An arginine, with a charged tip to pair with and a long stalk to lean against, is the most distinctive residue of this site on the large ribosomal subunit protein bL21 from a Chloroflexota bacterium. Our binder is a 116-residue nanobody, numbered sequentially along its chain. All structures and binding effects here are computed, and none has been measured.

The target: MGYAVFATGGKQYRVSPGDVIEVDRLDAEASGSMTFADVLLVSDEDGVHVGQPTVDGASVEASVLEHVRGRKIRIFTYRASKRRRRRMGHRQELTRVRIDSISAQPA

The starting nanobody: EVQLVESGGGLVQAGGSLRLSCAASGSISDINMVGWYRQAPGKQRVVVASILFDGFLVYSNSVKGRFTISRDNAKNTVYLQMNSLKPEDTAVYYCWLIDQSLKRYWGQGTQVTVSS

Predicted structure:
Amino acid sequence: MGYAVFATGGKQYRVSPGDVIEVDRLDAEASGSMTFADVLLVSDEDGVHVGQPTVDGASVEASVLEHVRGRKIRIFTYRASKRRRRRMGHRQELTRVRIDSISAQPA
Amino acid sequence: EVQLVESGGGLVQAGGSLRLSCAASGSISDINMVGWYRQAPGKQRVVVASILFDGFLVYSNSVKGRFTISRDNAKNTVYLQMNSLKPEDTAVYYCWLIDQSLKRYWGQGTQVTVSS
């Protein structure tokens, strides 16, 4: 059982089958599937395969579990002279996915 | 554009040690991957060691336990500490980097020669 590194949304993730991770919000429907094709590295029992910059033919298959809001980012800006309802409380929009498999096709 | 310059290669007896350095012309704190490849005479370049975006360290099976990769982000420098060197470690060692745009950069290489 190995692992892979893939890139999505300008971020990288190191994963193994069975992992549940949160990535930046995707436009996929909940309970759908996703394929991440920008795989930068695959490590398996045969060794390490590093992409050039991506590993050709490699992909990470995942199931979309749910769309969630992440940790609140606390933004402290107060105007004592203004009595407005709170406009603060930004939440990072995330999608939870389960990694189902890592596919690699060595050249 | 990032430029990579290797140094620290040379001739060493088997069982000895060398430390390679790779100076980058730009910040290495925001990159996807950085590492070392080597190419022995008449052979293809093969991966030696890498540092992933999250700091995870990757080594080829042939160097595990003998080589240590590290970096100093303040100096934009990547190091390869090579201990217990063997004649089969003789190669040109190349620094490489993959940036946030997935563009890959190579250094010019530094020769390491291990004599028995």

Each step makes one or more swaps in the running best and is judged against it.

N32T, in CDR1, is worth a look because it is predicted to improve binding. The asparagine hydrogen-bonds to the target's Q12, while threonine simply rests against it in this model. The contacts don't explain the gain, but T32 joins the running best.

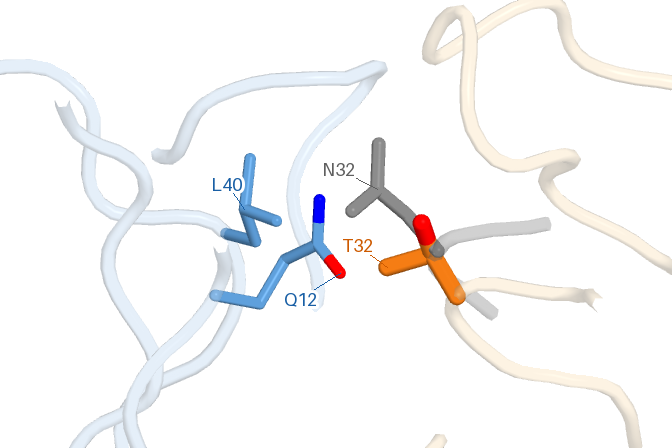
N32T near the target's Q12 and L40, with the old side chain in gray, the new one in orange and target residues in blue. Here and below, any dashes link polar atoms that lie close in one sampled model; the discussion ignores those that don't recur across predictions.

Incorporating F56Q in CDR2 is expected to reduce affinity sharply. The phenylalanine lies against the target's Y3 and R14, and with glutamine the nanobody can't be placed reliably. A flexible amide is probably a poor substitute for a flat ring beside a tyrosine and an arginine. F56 stays.

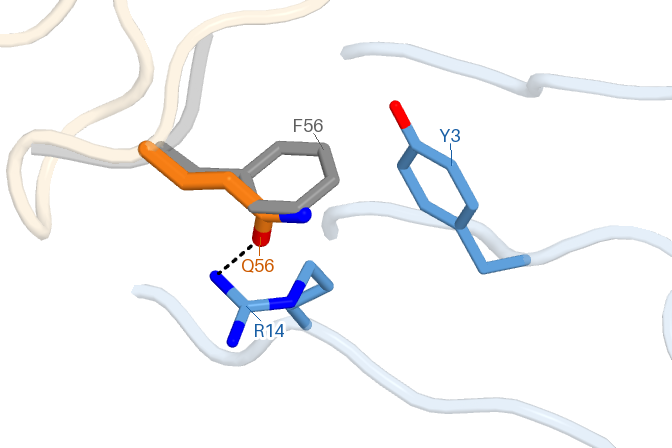
F56Q with the target's Y3 and R14.

With R104F installed in CDR3, the nanobody is predicted to be a better binder. Arginine hydrogen-bonds to the target's Q52; phenylalanine gives up that bond and settles against both G51 and Q52. The benefit could come from shedding the arginine as much as from adding the ring. F104 is carried forward.

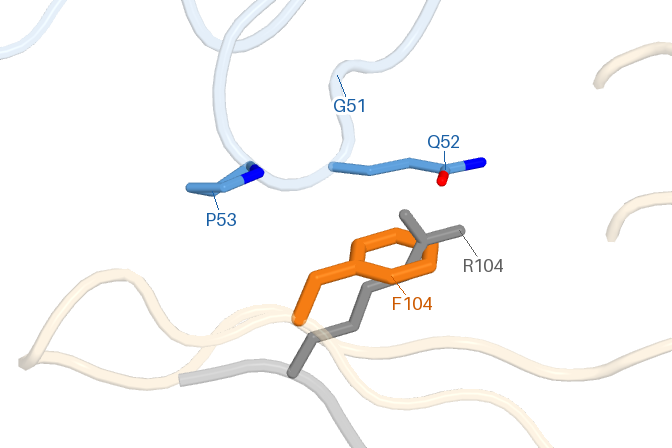
R104F with the target's G51, Q52 and P53.

L102A, in CDR3, probably leaves the nanobody binding far less tightly. Leucine spans the target's L40 and P53, whereas alanine reaches only L40. The binder's M33 also loses the target's L41, and its I98 loses P53, though D99 gains a backbone hydrogen bond to Q12. The leucine seems to hold a nonpolar cluster together, and it stays.

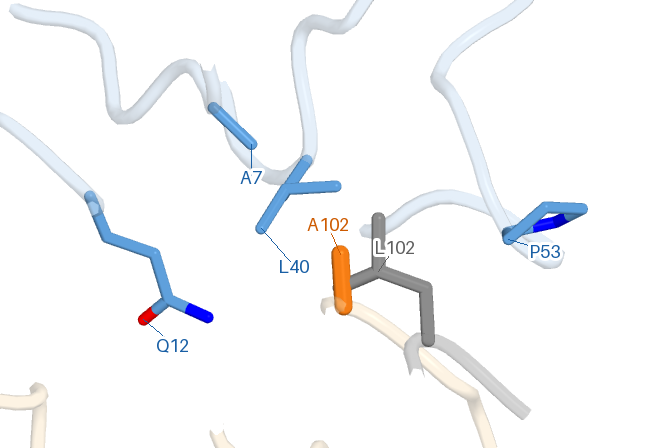
L102A with the target's A7, Q12, L40 and P53.

When F56D in CDR2 is introduced with L102I and F104Q in CDR3, the modelled complex is much weaker. No dependable arrangement emerges, so there are no new contacts to read. Losing the F56 ring was costly before and may be enough here, but the swaps can't be separated. None is kept.

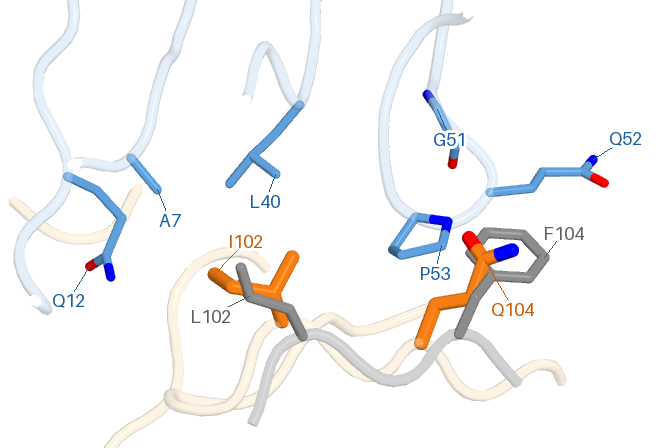
L102I and F104Q with the target's L40, G51, Q52 and P53.

Next, T32L in CDR1 with I98L and F104E in CDR3 badly impairs predicted binding. L32 adds the target's L40 to its Q12 contact, but L98 only grazes P53, which isoleucine sat against, and E104 keeps Q52 without G51. The binder's F53 also slips off R14. Small shifts may be adding up, and the running best stands.

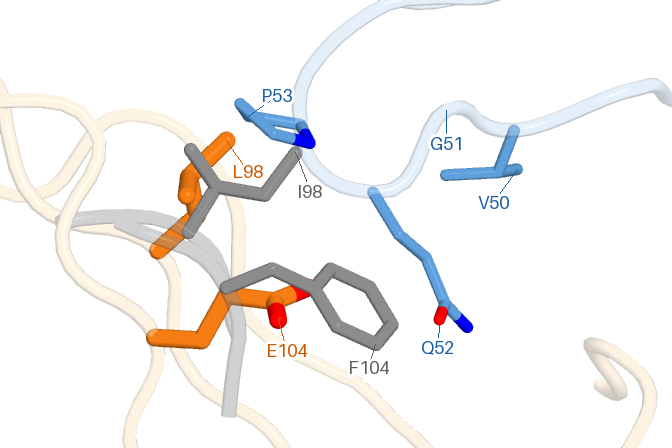
F104E and I98L with the target's V50, G51, Q52 and P53.

Incorporating L52F and F53L in CDR2, plus F104N in CDR3, is expected to cut affinity steeply. The binder's L52 only brushes the target, but F53 nestles among the target's V5, Q12, Y13 and R14. The variant has no convincing docked structure. Removing that well-placed ring is a plausible cause, though untested alone, and all three swaps are dropped.

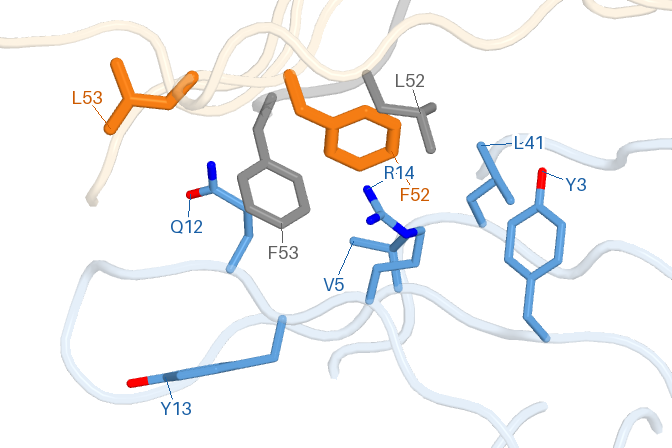
F53L and L52F with the target's Y3, V5, Q12, Y13, R14 and L41.

With F53Y installed in CDR2, the nanobody is predicted to be a roughly equivalent binder. Tyrosine keeps the same neighbors and adds hydrogen bonds to the backbone of the target's Q12 and R14. Those bonds may only repay the cost of taking the hydroxyl out of water. The running best keeps F53.

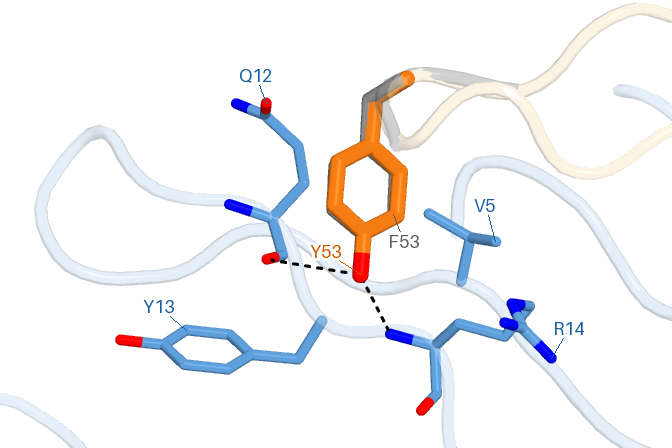
F53Y with the target's V5, Q12, Y13 and R14.

F104E by itself probably leaves the nanobody binding about as tightly. In CDR3, the glutamate holds on to the target's Q52 and lets go of G51. A ring appears optional here, which suggests the earlier trio suffered from T32L, I98L or the combination. F104 remains.

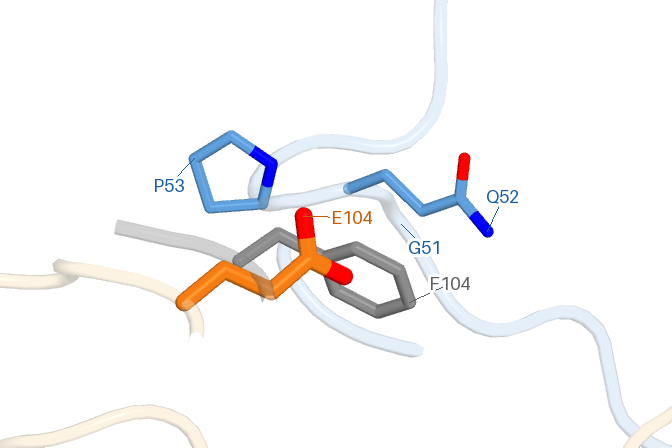
F104E with the target's G51, Q52 and P53.

When D54E and F56R in CDR2 are introduced with Q100M in CDR3, the predicted complex is far weaker. Beforehand, the binder's D54 forms a salt bridge with the target's R14, and Q100 skims Q12. The variant's position is too uncertain to give contacts, but trading the F56 ring for a positive charge beside R14 looks unfavorable. Nothing is carried forward.

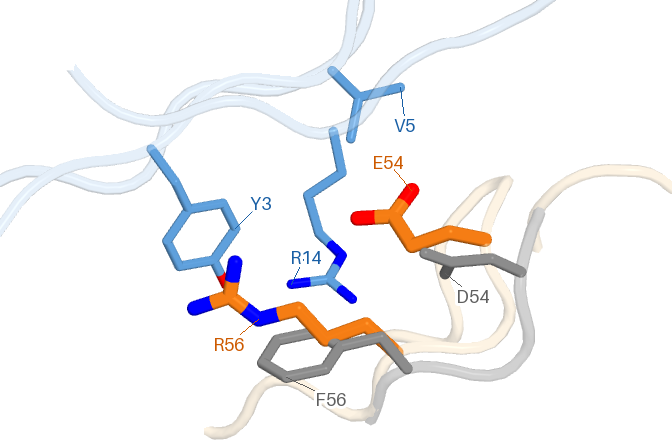
F56R and D54E, with the variant laid onto the earlier design's pose, near the target's Y3, V5 and R14.

T32Q in CDR1 with W96F and F104Q in CDR3 greatly impairs computed binding. The original residues meet the target's Q12, V50 and G51–Q52, respectively, and the variant finds no trustworthy fit. A smaller ring at 96 might cover V50 less well, but no swap can be singled out. The set is discarded.

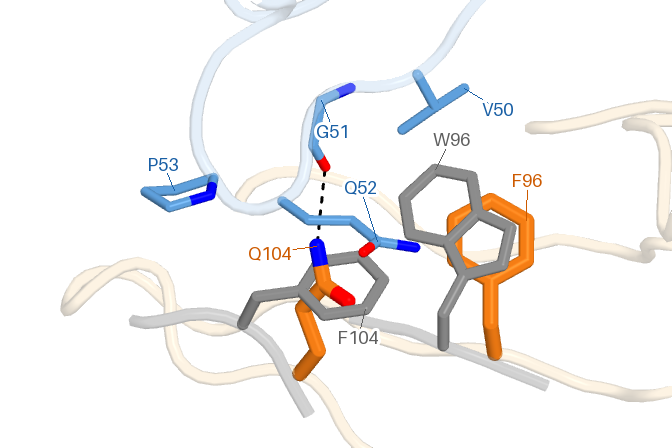
F104Q and W96F with the target's V50, G51, Q52 and P53.

Incorporating M33L in CDR1, F56G in CDR2 and F104V in CDR3 is predicted to lower affinity a great deal. L33 preserves methionine's contacts with the target's L40 and L41, and V104 keeps Q52 while trading G51 for P53. Glycine, having no side chain, loses Y3 and hardly meets R14. That gap is the likeliest explanation, and the running best is unchanged.

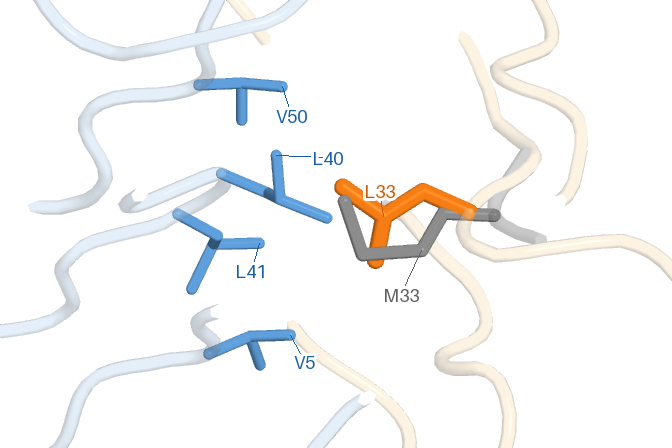
M33L with the target's V5, L40, L41 and V50.

With D54T installed in CDR2, the nanobody is expected to be an inferior binder. Neutral threonine can't make the salt bridge and barely reaches the target's R14, and the binder's F53 loses that arginine too. The aspartate may both pair with R14 and hold it where the ring can reach it. D54 stays.

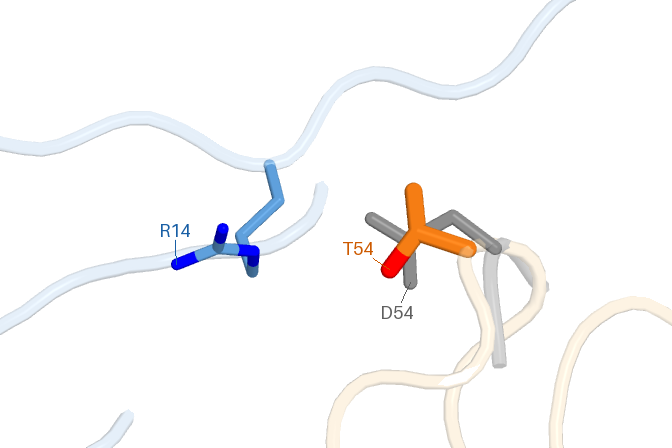
D54T with the target's R14.

S50V, D54E and F56I, all in CDR2, probably leave the nanobody binding less tightly. Valine makes fuller contact with the target's L41 than serine did, and glutamate preserves the salt bridge to R14. Isoleucine, however, loses Y3 and only brushes R14, hinting that a greasy side chain is no replacement for a flat one. These swaps are left behind.

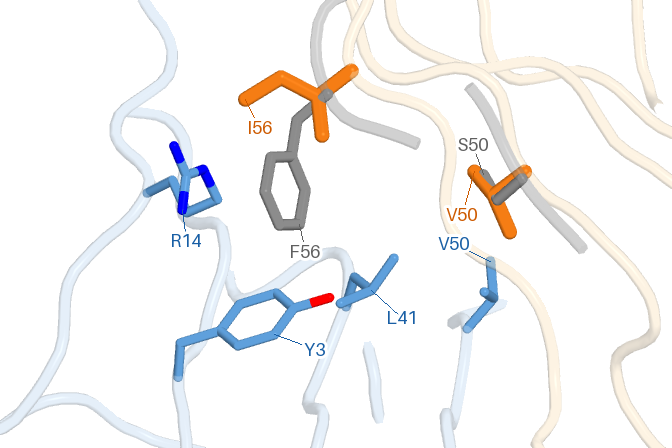
F56I and S50V with the target's Y3, R14, L41 and V50.

When V34I in CDR1 is introduced with I98M and Q100R in CDR3, the modelled complex is tighter. Flexible M98 keeps the target's P53 and extends to L40, while long R100 hydrogen-bonds to Q12, which glutamine only skimmed. Neither valine nor isoleucine at 34 touches the target consistently. The credit can't be divided, and all three enter the running best.

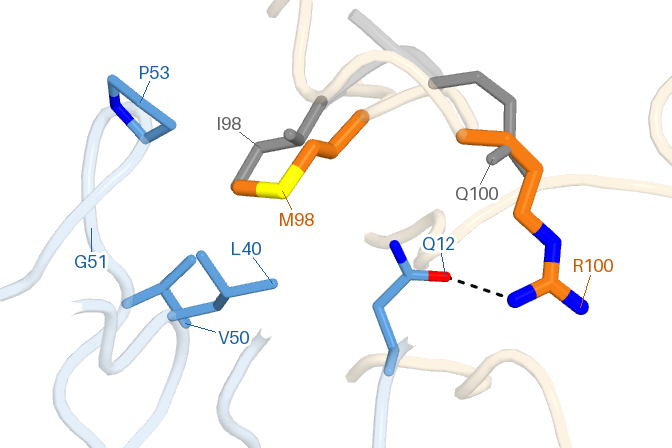
I98M and Q100R with the target's Q12, L40, V50, G51 and P53.

L52W, in CDR2, is worth a look because it is predicted to impair binding. Leucine lightly touches the target's V5, R14 and L41, whereas tryptophan presses against V5, L40, L41 and V50. The binder's F104 gains P53, but its M33 loses L41. The bulky ring may crowd its neighbors despite the added contact, so L52 stays.

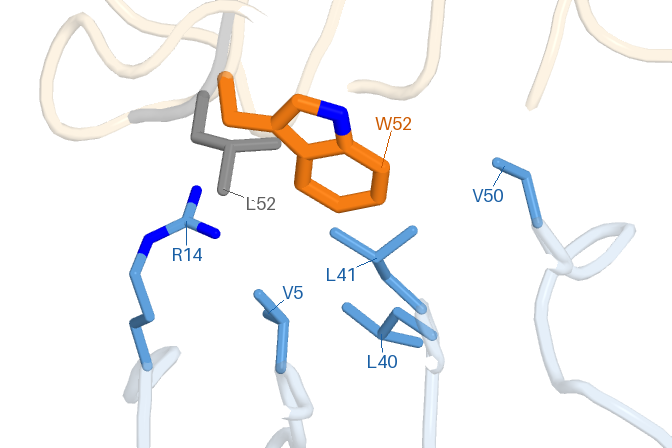
L52W with the target's V5, R14, L40, L41 and V50.

The best design overall carries N32T, V34I, I98M, Q100R and R104F. It is predicted to bind far better than the start, with a confidently modelled interface.

Its sequence: EVQLVESGGGLVQAGGSLRLSCAASGSISDITMIGWYRQAPGKQRVVVASILFDGFLVYSNSVKGRFTISRDNAKNTVYLQMNSLKPEDTAVYYCWLMDRSLKFYWGQGTQVTVSS

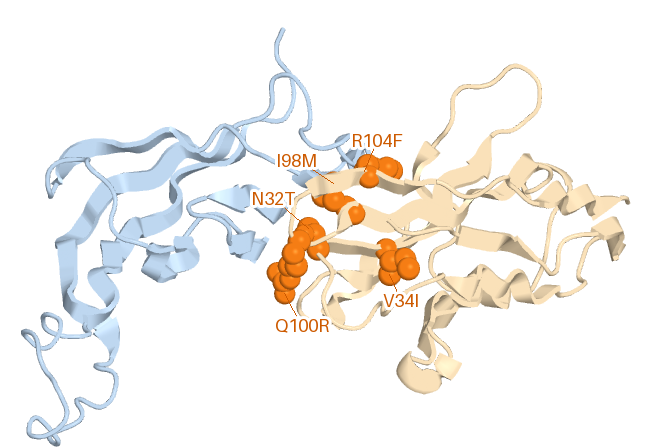
The whole final complex, with the target in pale blue, the binder in pale orange and side chains that differ from the start as orange spheres.

So what does this target want? Around its R14, the predictions favor an acid at binder position 54, flanked by aromatic rings: phenylalanine or tyrosine at 53, and phenylalanine at 56, where it also meets the target's Y3. At the target's Q12, they favor T32 and, as part of a combination, R100; both hydrogen-bond to it in the final model.

The target's L40, L41 and P53 appear to want nonpolar cover, supplied by the binder's L102, M98 and M33. Its V48–V50 stretch is met by the binder's V47, V58 and W96, with framework Y37 hydrogen-bonding to the V50 backbone, though none of these was changed alone. Position 104 is more forgiving, with phenylalanine and glutamate about equal and arginine less favored.

The predictions argue against giving up the ring at 56, removing the charge at 54, shrinking L102 to alanine or putting tryptophan at 52. They also caution against judging a swap by the contacts it adds, since extra hydrogen bonds or a bigger ring don't guarantee a better computed result.